The target is a bacterial acyl-CoA thioesterase: MENPFGELIGLRIDRQESGISELSLTVTPELLNPHQVVHGAVLYALADTGMGAALYPSLPEGHLCATIEIKMNYFAAVFSGEVVCHTRVINQGKRIANLESELFHDDRLVARANGNYAIFKPSSA

The starting minibinder is: DAQRQAILRMLNAMAEAAQSDPEVREEVKRFFRRLIERLEKEYPDDPFGQMVIGVLQFLLSILD

Folding the sequences together gives this model.
């Protein structure tokens, strides 16, 4: 699959289904902090993106979702290569969904996230 | 498409994460500036590339 804009930031959607997503991020030099470690903000953004991707296909017609909060736990540093983010909807209520993401590098868990997302229908709909 | 939406969402999320920590803020700003330079060089006439540049410039302004 060729997507030149995804290659620009190294982001790919490997899987997106109702309640499940898998994203990959290729670590580029721009994503490293001065100590040559992938910044926590990058891992956070990958998790948030994965959660949105997992939740959106499961929403009722006409509904959108927005991040309420995400709690990140960082377990290991990443210096290069790829980070794979596996996300699943844990519980979906009418107004709030809870999701979980696990981030892997070289098959090792490097971070885990739990997120709460608002589900709503835009007002003029 | 889904890939383009994921890109925009990720950039917004990085900016959001940057607002809580000054060290994160400076590094995200550096990344955004370099990304603008690459977009201008590699995709100067692409409408989506121009939209991403606009979004990055906006995010940089709120991070200042």
């Amino acid at each position: 699959m060729e997507n030149p804009f995804g290659e620009l930031i190294g982001l790919r959607i490997d899987r997106q289904e109702s309640g499940i997503s898998e994203l990959s991020l290729t670590v580029t030099p721009e994503l490293l902090n001065p100590h040559q470690v992938v910044h926590g903000a990058v891992l956070y953004a990958l998790a948030d993106t994965g959660m949105g991707a997992a939740l959106y296909p499961s929403l009722p017609e006409g509904h959108l979702c927005a991040t309420i909060e995400i709690k990140m736990n960082y377990f290991a540093a990443v210096f290069s290569g790829e980070v794979v983010c596996h996300t699943r909807v844990i519980n979906q209520g009418k107004r709030i969904a809870n999701l979980e993401s696990e981030l892997f590098h070289d098959d090792r868990l490097v971070a885990r996230a739990n997120g709460n997302y608002a589900i709503f229908k835009p007002s003029s709909a | 498409d889904a890939q383009r939406q994921a890109i925009l969402r990720m950039l917004n999320a990085m900016a959001e994460a940057a607002q809580s920590d000054p060290e994160v803020r400076e590094e995200v700003k550096r990344f955004f500036r370099r990304l603008i330079e690459r977009l201008e060089k590699e995709y100067p006439d692409d409408p989506f590339g121009q939209m991403v540049i606009g979004v990055l410039q906006f995010l940089l302004s709120i991070l200042d």

Nothing here has been tested in a lab: all structures and all effects on binding are computed predictions.

Q: What happens when the binder takes Ala17→Leu in helix 1 and Arg38→Pro in helix 2?

A: Predicted binding is reduced, and the starting design remains the current lead. Ala17 sits against the target's Ala41 and Tyr44, while Arg38 touches its Leu8 and forms a salt bridge with Glu30. The variant cannot be placed reliably, perhaps because proline removes that charge and tends to break helices.

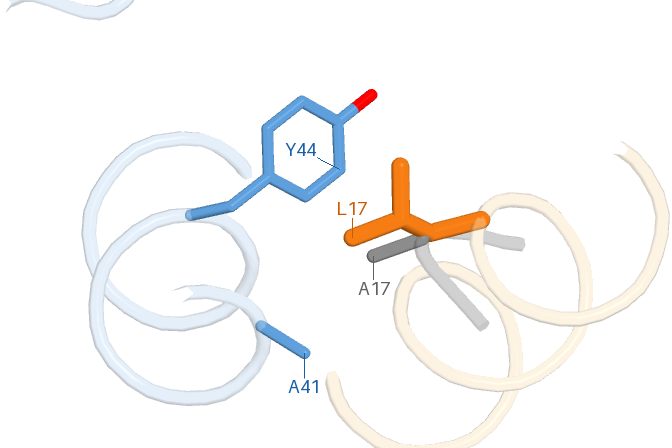
Ala17→Leu near target Ala41 and Tyr44, with the old side chain gray, the new one orange and target residues blue. In every panel, a dashed line is a polar contact in that particular model; only those that persist from model to model count as bonds in the text.

Q: How do Gln3→His and Arg9→Leu, both in helix 1, fare?

A: They come out behind in the prediction and are dropped. Gln3 hydrogen-bonds to the target backbone at Leu11 and Ile13, and Arg9 forms a salt bridge with target Asp48. Leucine cannot supply that charge, although the new binding geometry is too uncertain to inspect.

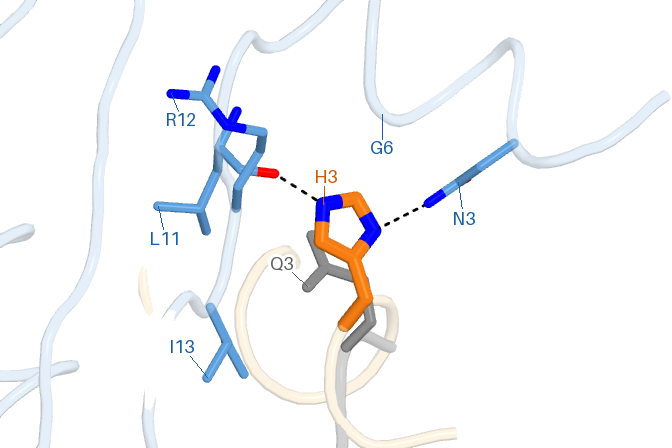
Gln3→His beside target Asn3, Leu11 and Ile13.

Q: What about Gln3→Arg with Val24→Leu in helix 2?

A: This pair is predicted to be harmful, so neither stays. Val24 rests against target His39, and both mutations enlarge side chains already in contact. Crowding is possible, but there is no dependable structure to show it.

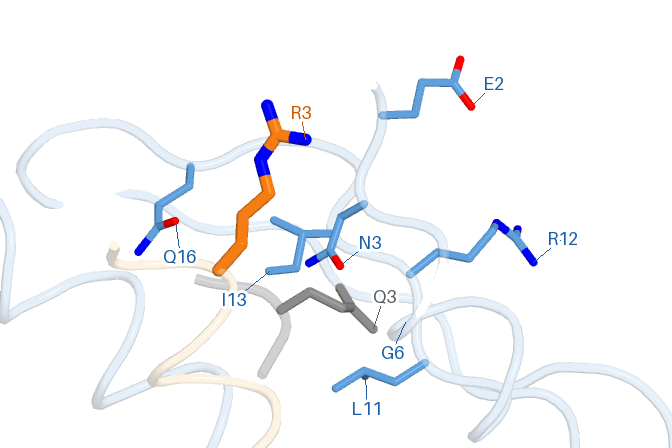
Gln3→Arg with target Asn3, Leu11, Arg12 and Ile13.

Q: What follows from Arg4→Phe and Ala13→Asn in helix 1?

A: Predicted binding is reduced, leaving the current lead in place. Arg4 has no consistent partner, whereas Ala13 lies against target Ala45 and Asp48. A larger, polar asparagine may fit poorly there, though the variant's placement is unresolved.

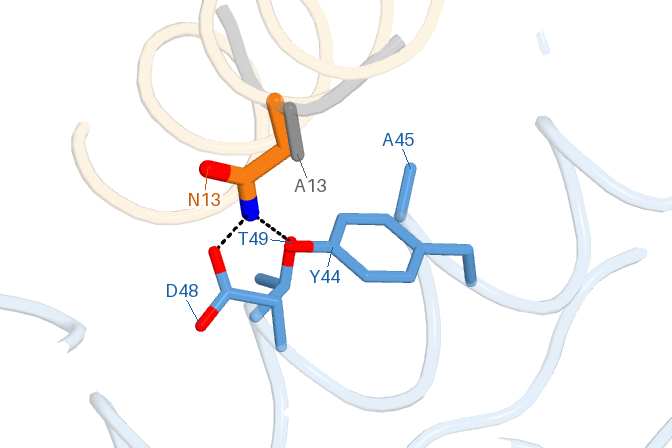
Ala13→Asn among target Tyr44, Ala45, Asp48 and Thr49.

Q: How does the binder respond to Gln3→Ile and Met10→Phe in helix 1?

A: Predicted binding is greatly improved, and this becomes the current lead. Ile3 trades glutamine's hydrogen bonds for close contact with target Leu11, Arg12 and Ile13, while still touching Asn3. Phe10 keeps methionine's contacts with target Leu11, Leu25 and Ala45, adds Ile9 and Leu46, and hydrogen-bonds through its backbone to Thr49. The ring plausibly fills this hydrophobic pocket more completely, but the trial cannot divide the credit between the mutations.

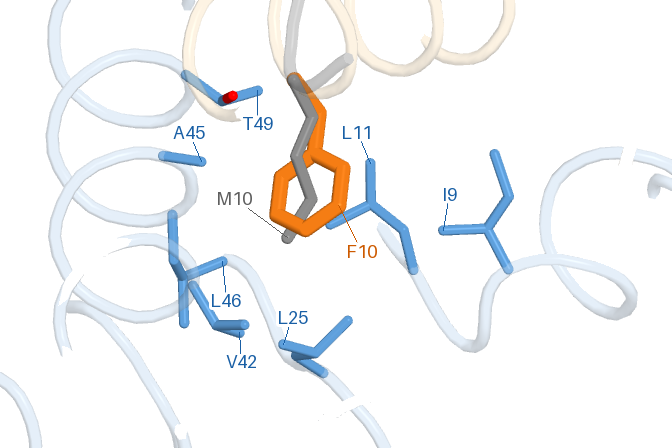
Met10→Phe amid target Ile9, Leu11, Leu25, Ala45 and Leu46.

Q: What do Arg38→Ile and Glu42→Trp do in helix 2?

A: They are predicted to be strongly deleterious and are discarded. Arg38 leans on target Leu8, which Glu42 only grazes. Greasier residues might seem to suit a leucine neighbor, yet no reliable complex emerges. Isoleucine's branching or tryptophan's bulk could be responsible.

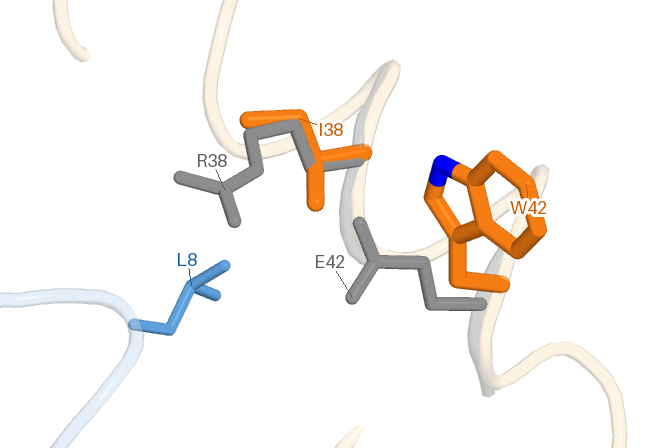
Arg38→Ile and Glu42→Trp near target Leu8, with the variant overlaid on the earlier pose.

Q: Where do Ala13→Arg and, in helix 3, Phe48→Met leave the design?

A: It comes out behind in the prediction, so the current lead stands. Arg13 gains a salt bridge to target Asp48, and Met48 still touches target Phe5. However, binder Ala17 loses target Ala41 and Tyr44, and Ile3 loses target Leu11. As with asparagine, a larger residue at position 13 may keep helix 1 from settling closely.

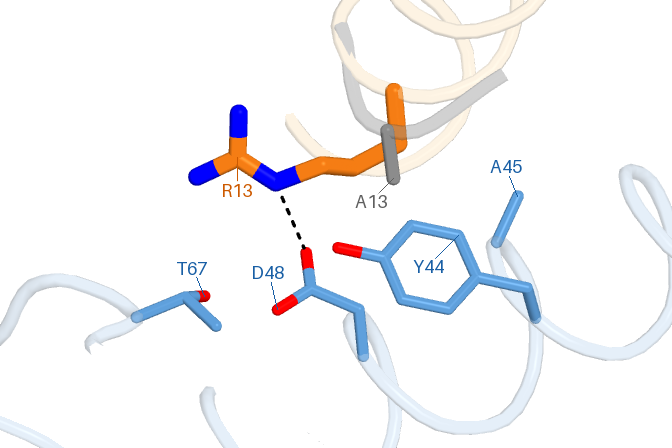
Ala13→Arg alongside target Tyr44, Ala45 and Asp48.

Q: And Arg34→Tyr in helix 2, with Tyr43→Leu in the following loop?

A: Predicted binding is sharply reduced, and neither is kept. Arg34 pairs with the charge of target Glu30, while Tyr43 lies against target Pro4 and Phe5. Losing the salt bridge or the loop's aromatic ring could matter, but the variant's own contacts are uncertain.

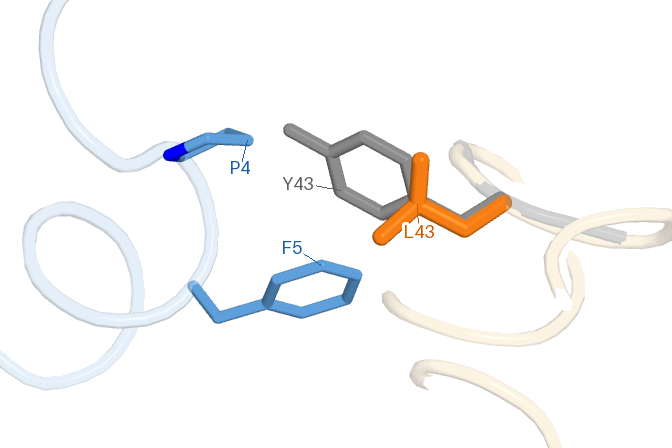
Tyr43→Leu by target Pro4 and Phe5, with the variant superimposed on the earlier pose.

Q: What is the effect of Ala2→Pro in helix 1 and Glu27→Gln in helix 2?

A: Together they are predicted to be beneficial, and both join the current lead. Position 27 shifts from target Pro34 and His39 to touch Val37 and hydrogen-bond with the Val38 backbone. Unlike glutamate, glutamine can donate as well as accept hydrogen bonds, which may suit exposed backbone. Pro2, like alanine, only skims target Ile13 and Gln16, and proline is often tolerated at the start of a helix.

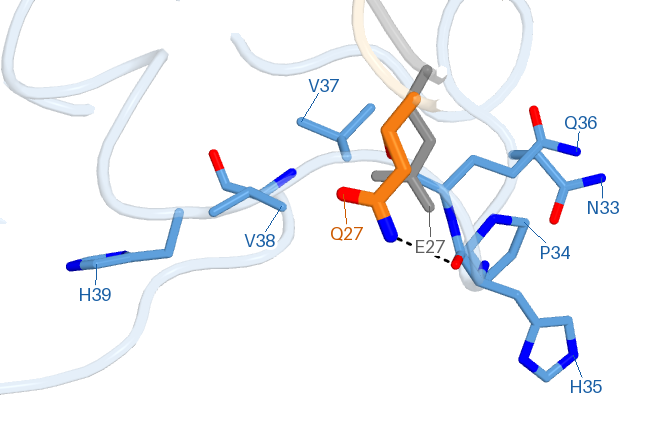
Glu27→Gln near target Pro34, Val37, Val38 and His39.

Q: How about Phe31→Trp and Glu42→Met, both in helix 2?

A: The variant comes out ahead in the prediction and takes over as the current lead. Phe31 touches target Leu31 and Leu32, whereas Trp31 spans Ile9, Glu30 and Leu31. Its broader ring may cover this largely hydrophobic patch better. Met42 remains at the fringe of target Leu8, so contacts do not reveal its contribution.

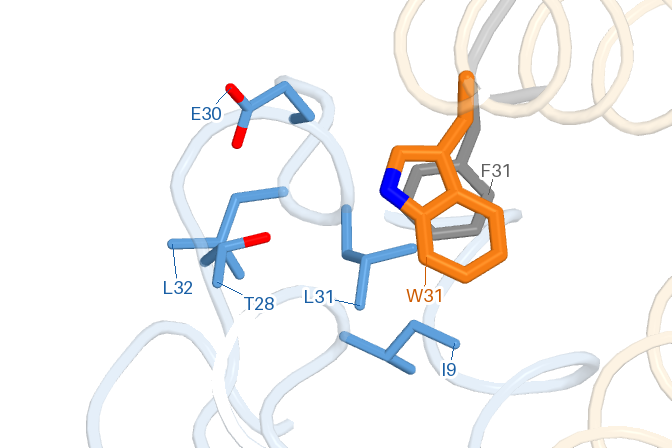
Phe31→Trp with target Ile9, Glu30, Leu31 and Leu32.

Q: What comes of Ile3→Leu and Gln27→Arg?

A: The pair is predicted to be very harmful and is set aside. Leu3 retains target Asn3 and Ile13 but loses Leu11 and Arg12, suggesting that shape matters as well as hydrophobicity. Gln27, by now against target Asn33 and Val38, gives way to an arginine that instead hydrogen-bonds to the Leu32 backbone. Helix 1 also sheds contacts with target Ile9, Tyr44 and Thr49.

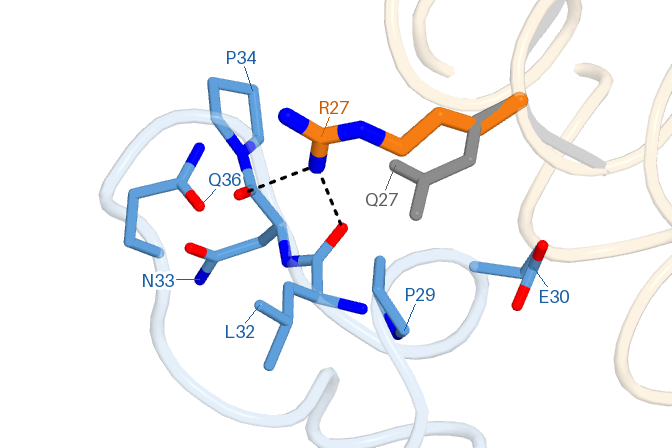
Gln27→Arg near target Leu32, Asn33 and Pro34, with the old binder overlaid on the new pose.

Q: What if helix 1 takes Phe10→Ile and Met14→Ile?

A: Predicted binding is greatly reduced, and the current lead holds. Phe10 occupies the hydrophobic pocket, and Met14 meets target Val42 and Ala45. The variant has no trustworthy placement, but shorter, branched isoleucines may lack the reach for these surfaces.

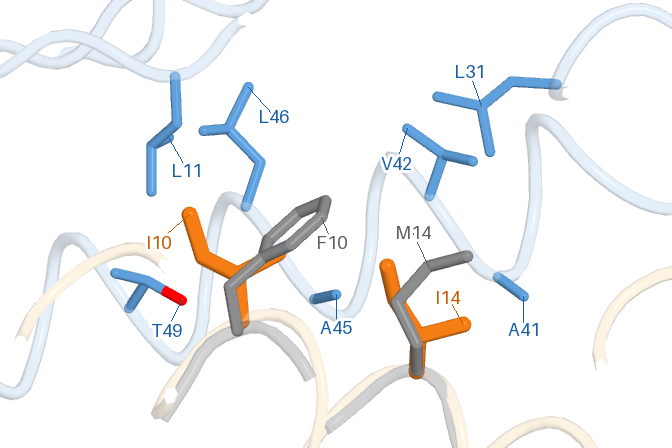
Phe10→Ile and Met14→Ile, overlaid on the earlier pose, near target Leu11, Val42, Ala45 and Leu46.

Q: How do Arg4→Gly in helix 1 and Arg30→Lys in helix 2 compare with the current lead?

A: They come out behind in the prediction and are not retained. The arginines only brush target Asn3 and Asn33, respectively; Gly4 stays marginal and Lys30 has no lasting partner. Contacts elsewhere are both gained and lost, offering no clear explanation. Glycine may destabilize the helix.

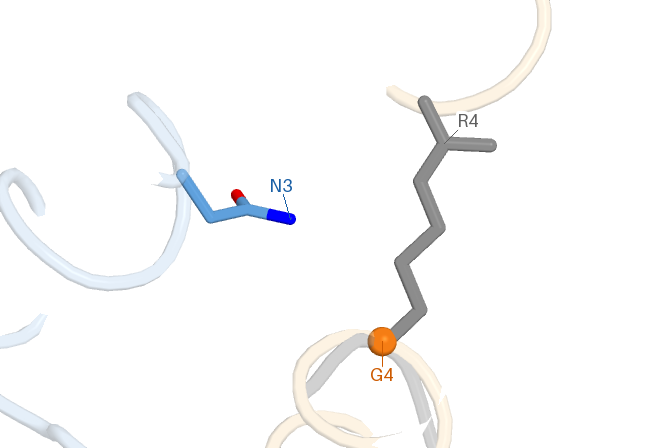
Arg4→Gly next to target Asn3.

Q: What results from Arg4→Pro with Ala17→Arg?

A: The combination is predicted to be highly deleterious and is dropped. Proline could disturb helix 1, while arginine may be too large for Ala17's place against target Ala41 and Tyr44. Without a dependable complex, both ideas remain inferences.

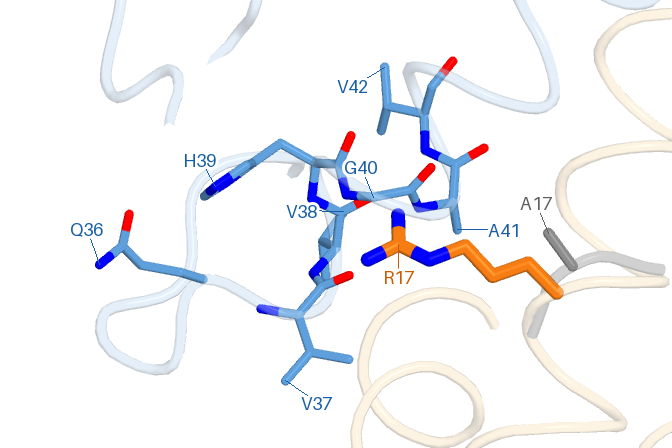
Ala17→Arg near target Val37, His39 and Ala41, with the variant placed on the earlier pose.

Q: How do Ile3→Glu and Phe48→Trp turn out?

A: Predicted binding is reduced, so neither carries forward. Glu3 hydrogen-bonds to target Asn3 but gives up Leu11 and Arg12, and Trp48 makes only glancing contact with target Phe5, where phenylalanine sits closely. Binder Arg9 also loses its salt bridge to target Asp48. These losses may outweigh the new hydrogen bonding.

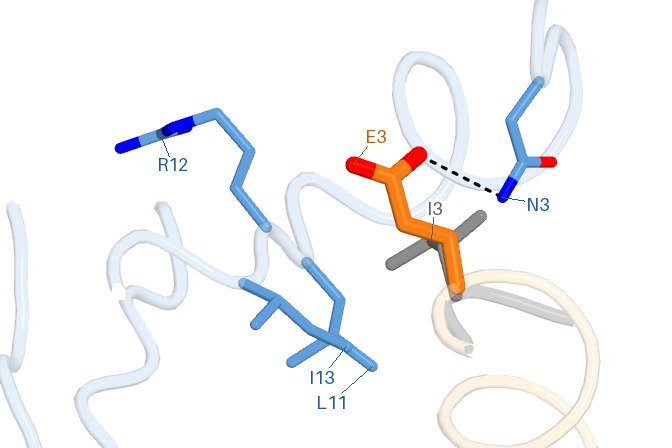
Ile3→Glu beside target Asn3, Leu11, Arg12 and Ile13.

Q: What happens with Arg9→Leu and Phe10→Ser?

A: The variant comes out far behind in the prediction and is rejected. Leucine cannot pair with target Asp48, and small, polar serine would probably leave the hydrophobic pocket unfilled. How this variant sits on the target is unclear.

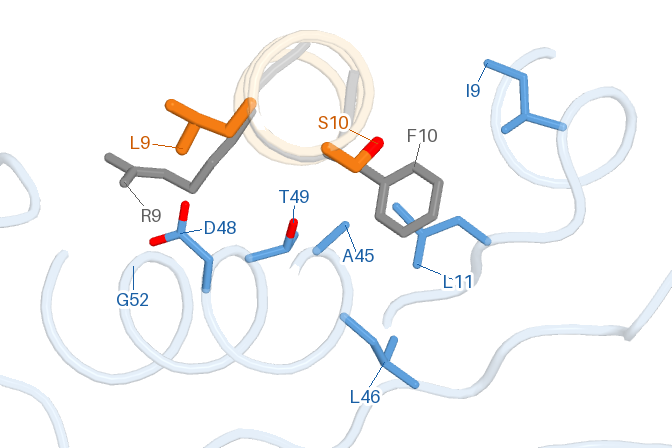
Arg9→Leu and Phe10→Ser, superimposed on the earlier pose, near target Leu11, Leu46, Asp48 and Thr49.

The best design overall carries Ala2→Pro, Gln3→Ile, Met10→Phe, Glu27→Gln, Phe31→Trp and Glu42→Met. Its predicted binding is greatly improved over the start, and its interface is modelled with confidence.

Its sequence is: DPIRQAILRFLNAMAEAAQSDPEVREQVKRWFRRLIERLEKMYPDDPFGQMVIGVLQFLLSILD

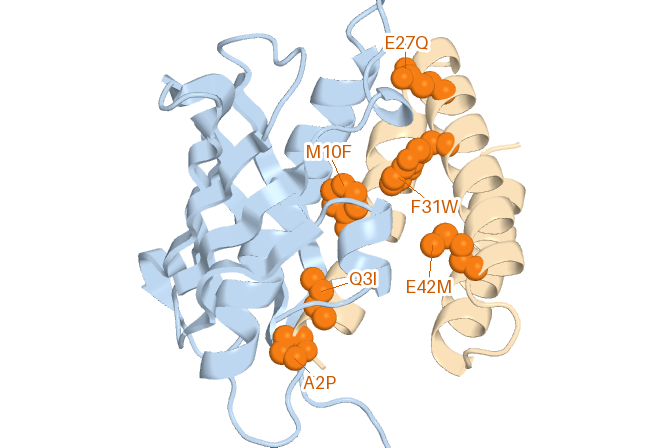
The final complex, with the target pale blue, the binder pale orange and side chains that differ from the start as orange spheres.

For this target, the predictions favor a closely fitted, largely hydrophobic helix 1. Binder Ile3 lies along the target strand from Leu11 to Ile13, Phe10 fills the pocket around target Leu25 and Leu46, and Met14 reaches target Val42 and Ala45. Small alanines appear to suit binder positions 13 and 17, with Arg9 supplying a positive charge opposite target Asp48.

On helix 2, they favor neutral, polar Gln27, a broad aromatic at 31, and Arg38 beside target Leu8 and Glu30. Beyond it, the rings of binder Tyr43 and Phe48 flank target Phe5.

Because every trial pairs mutations, these individual preferences are tentative. The predictions argue against shrinking binder residue 10, enlarging 13 or 17, removing the arginines that face acidic target residues, or putting proline or glycine within a helix beyond its very start. They also suggest that a new salt bridge or hydrogen bond is a poor trade if it costs close contact elsewhere.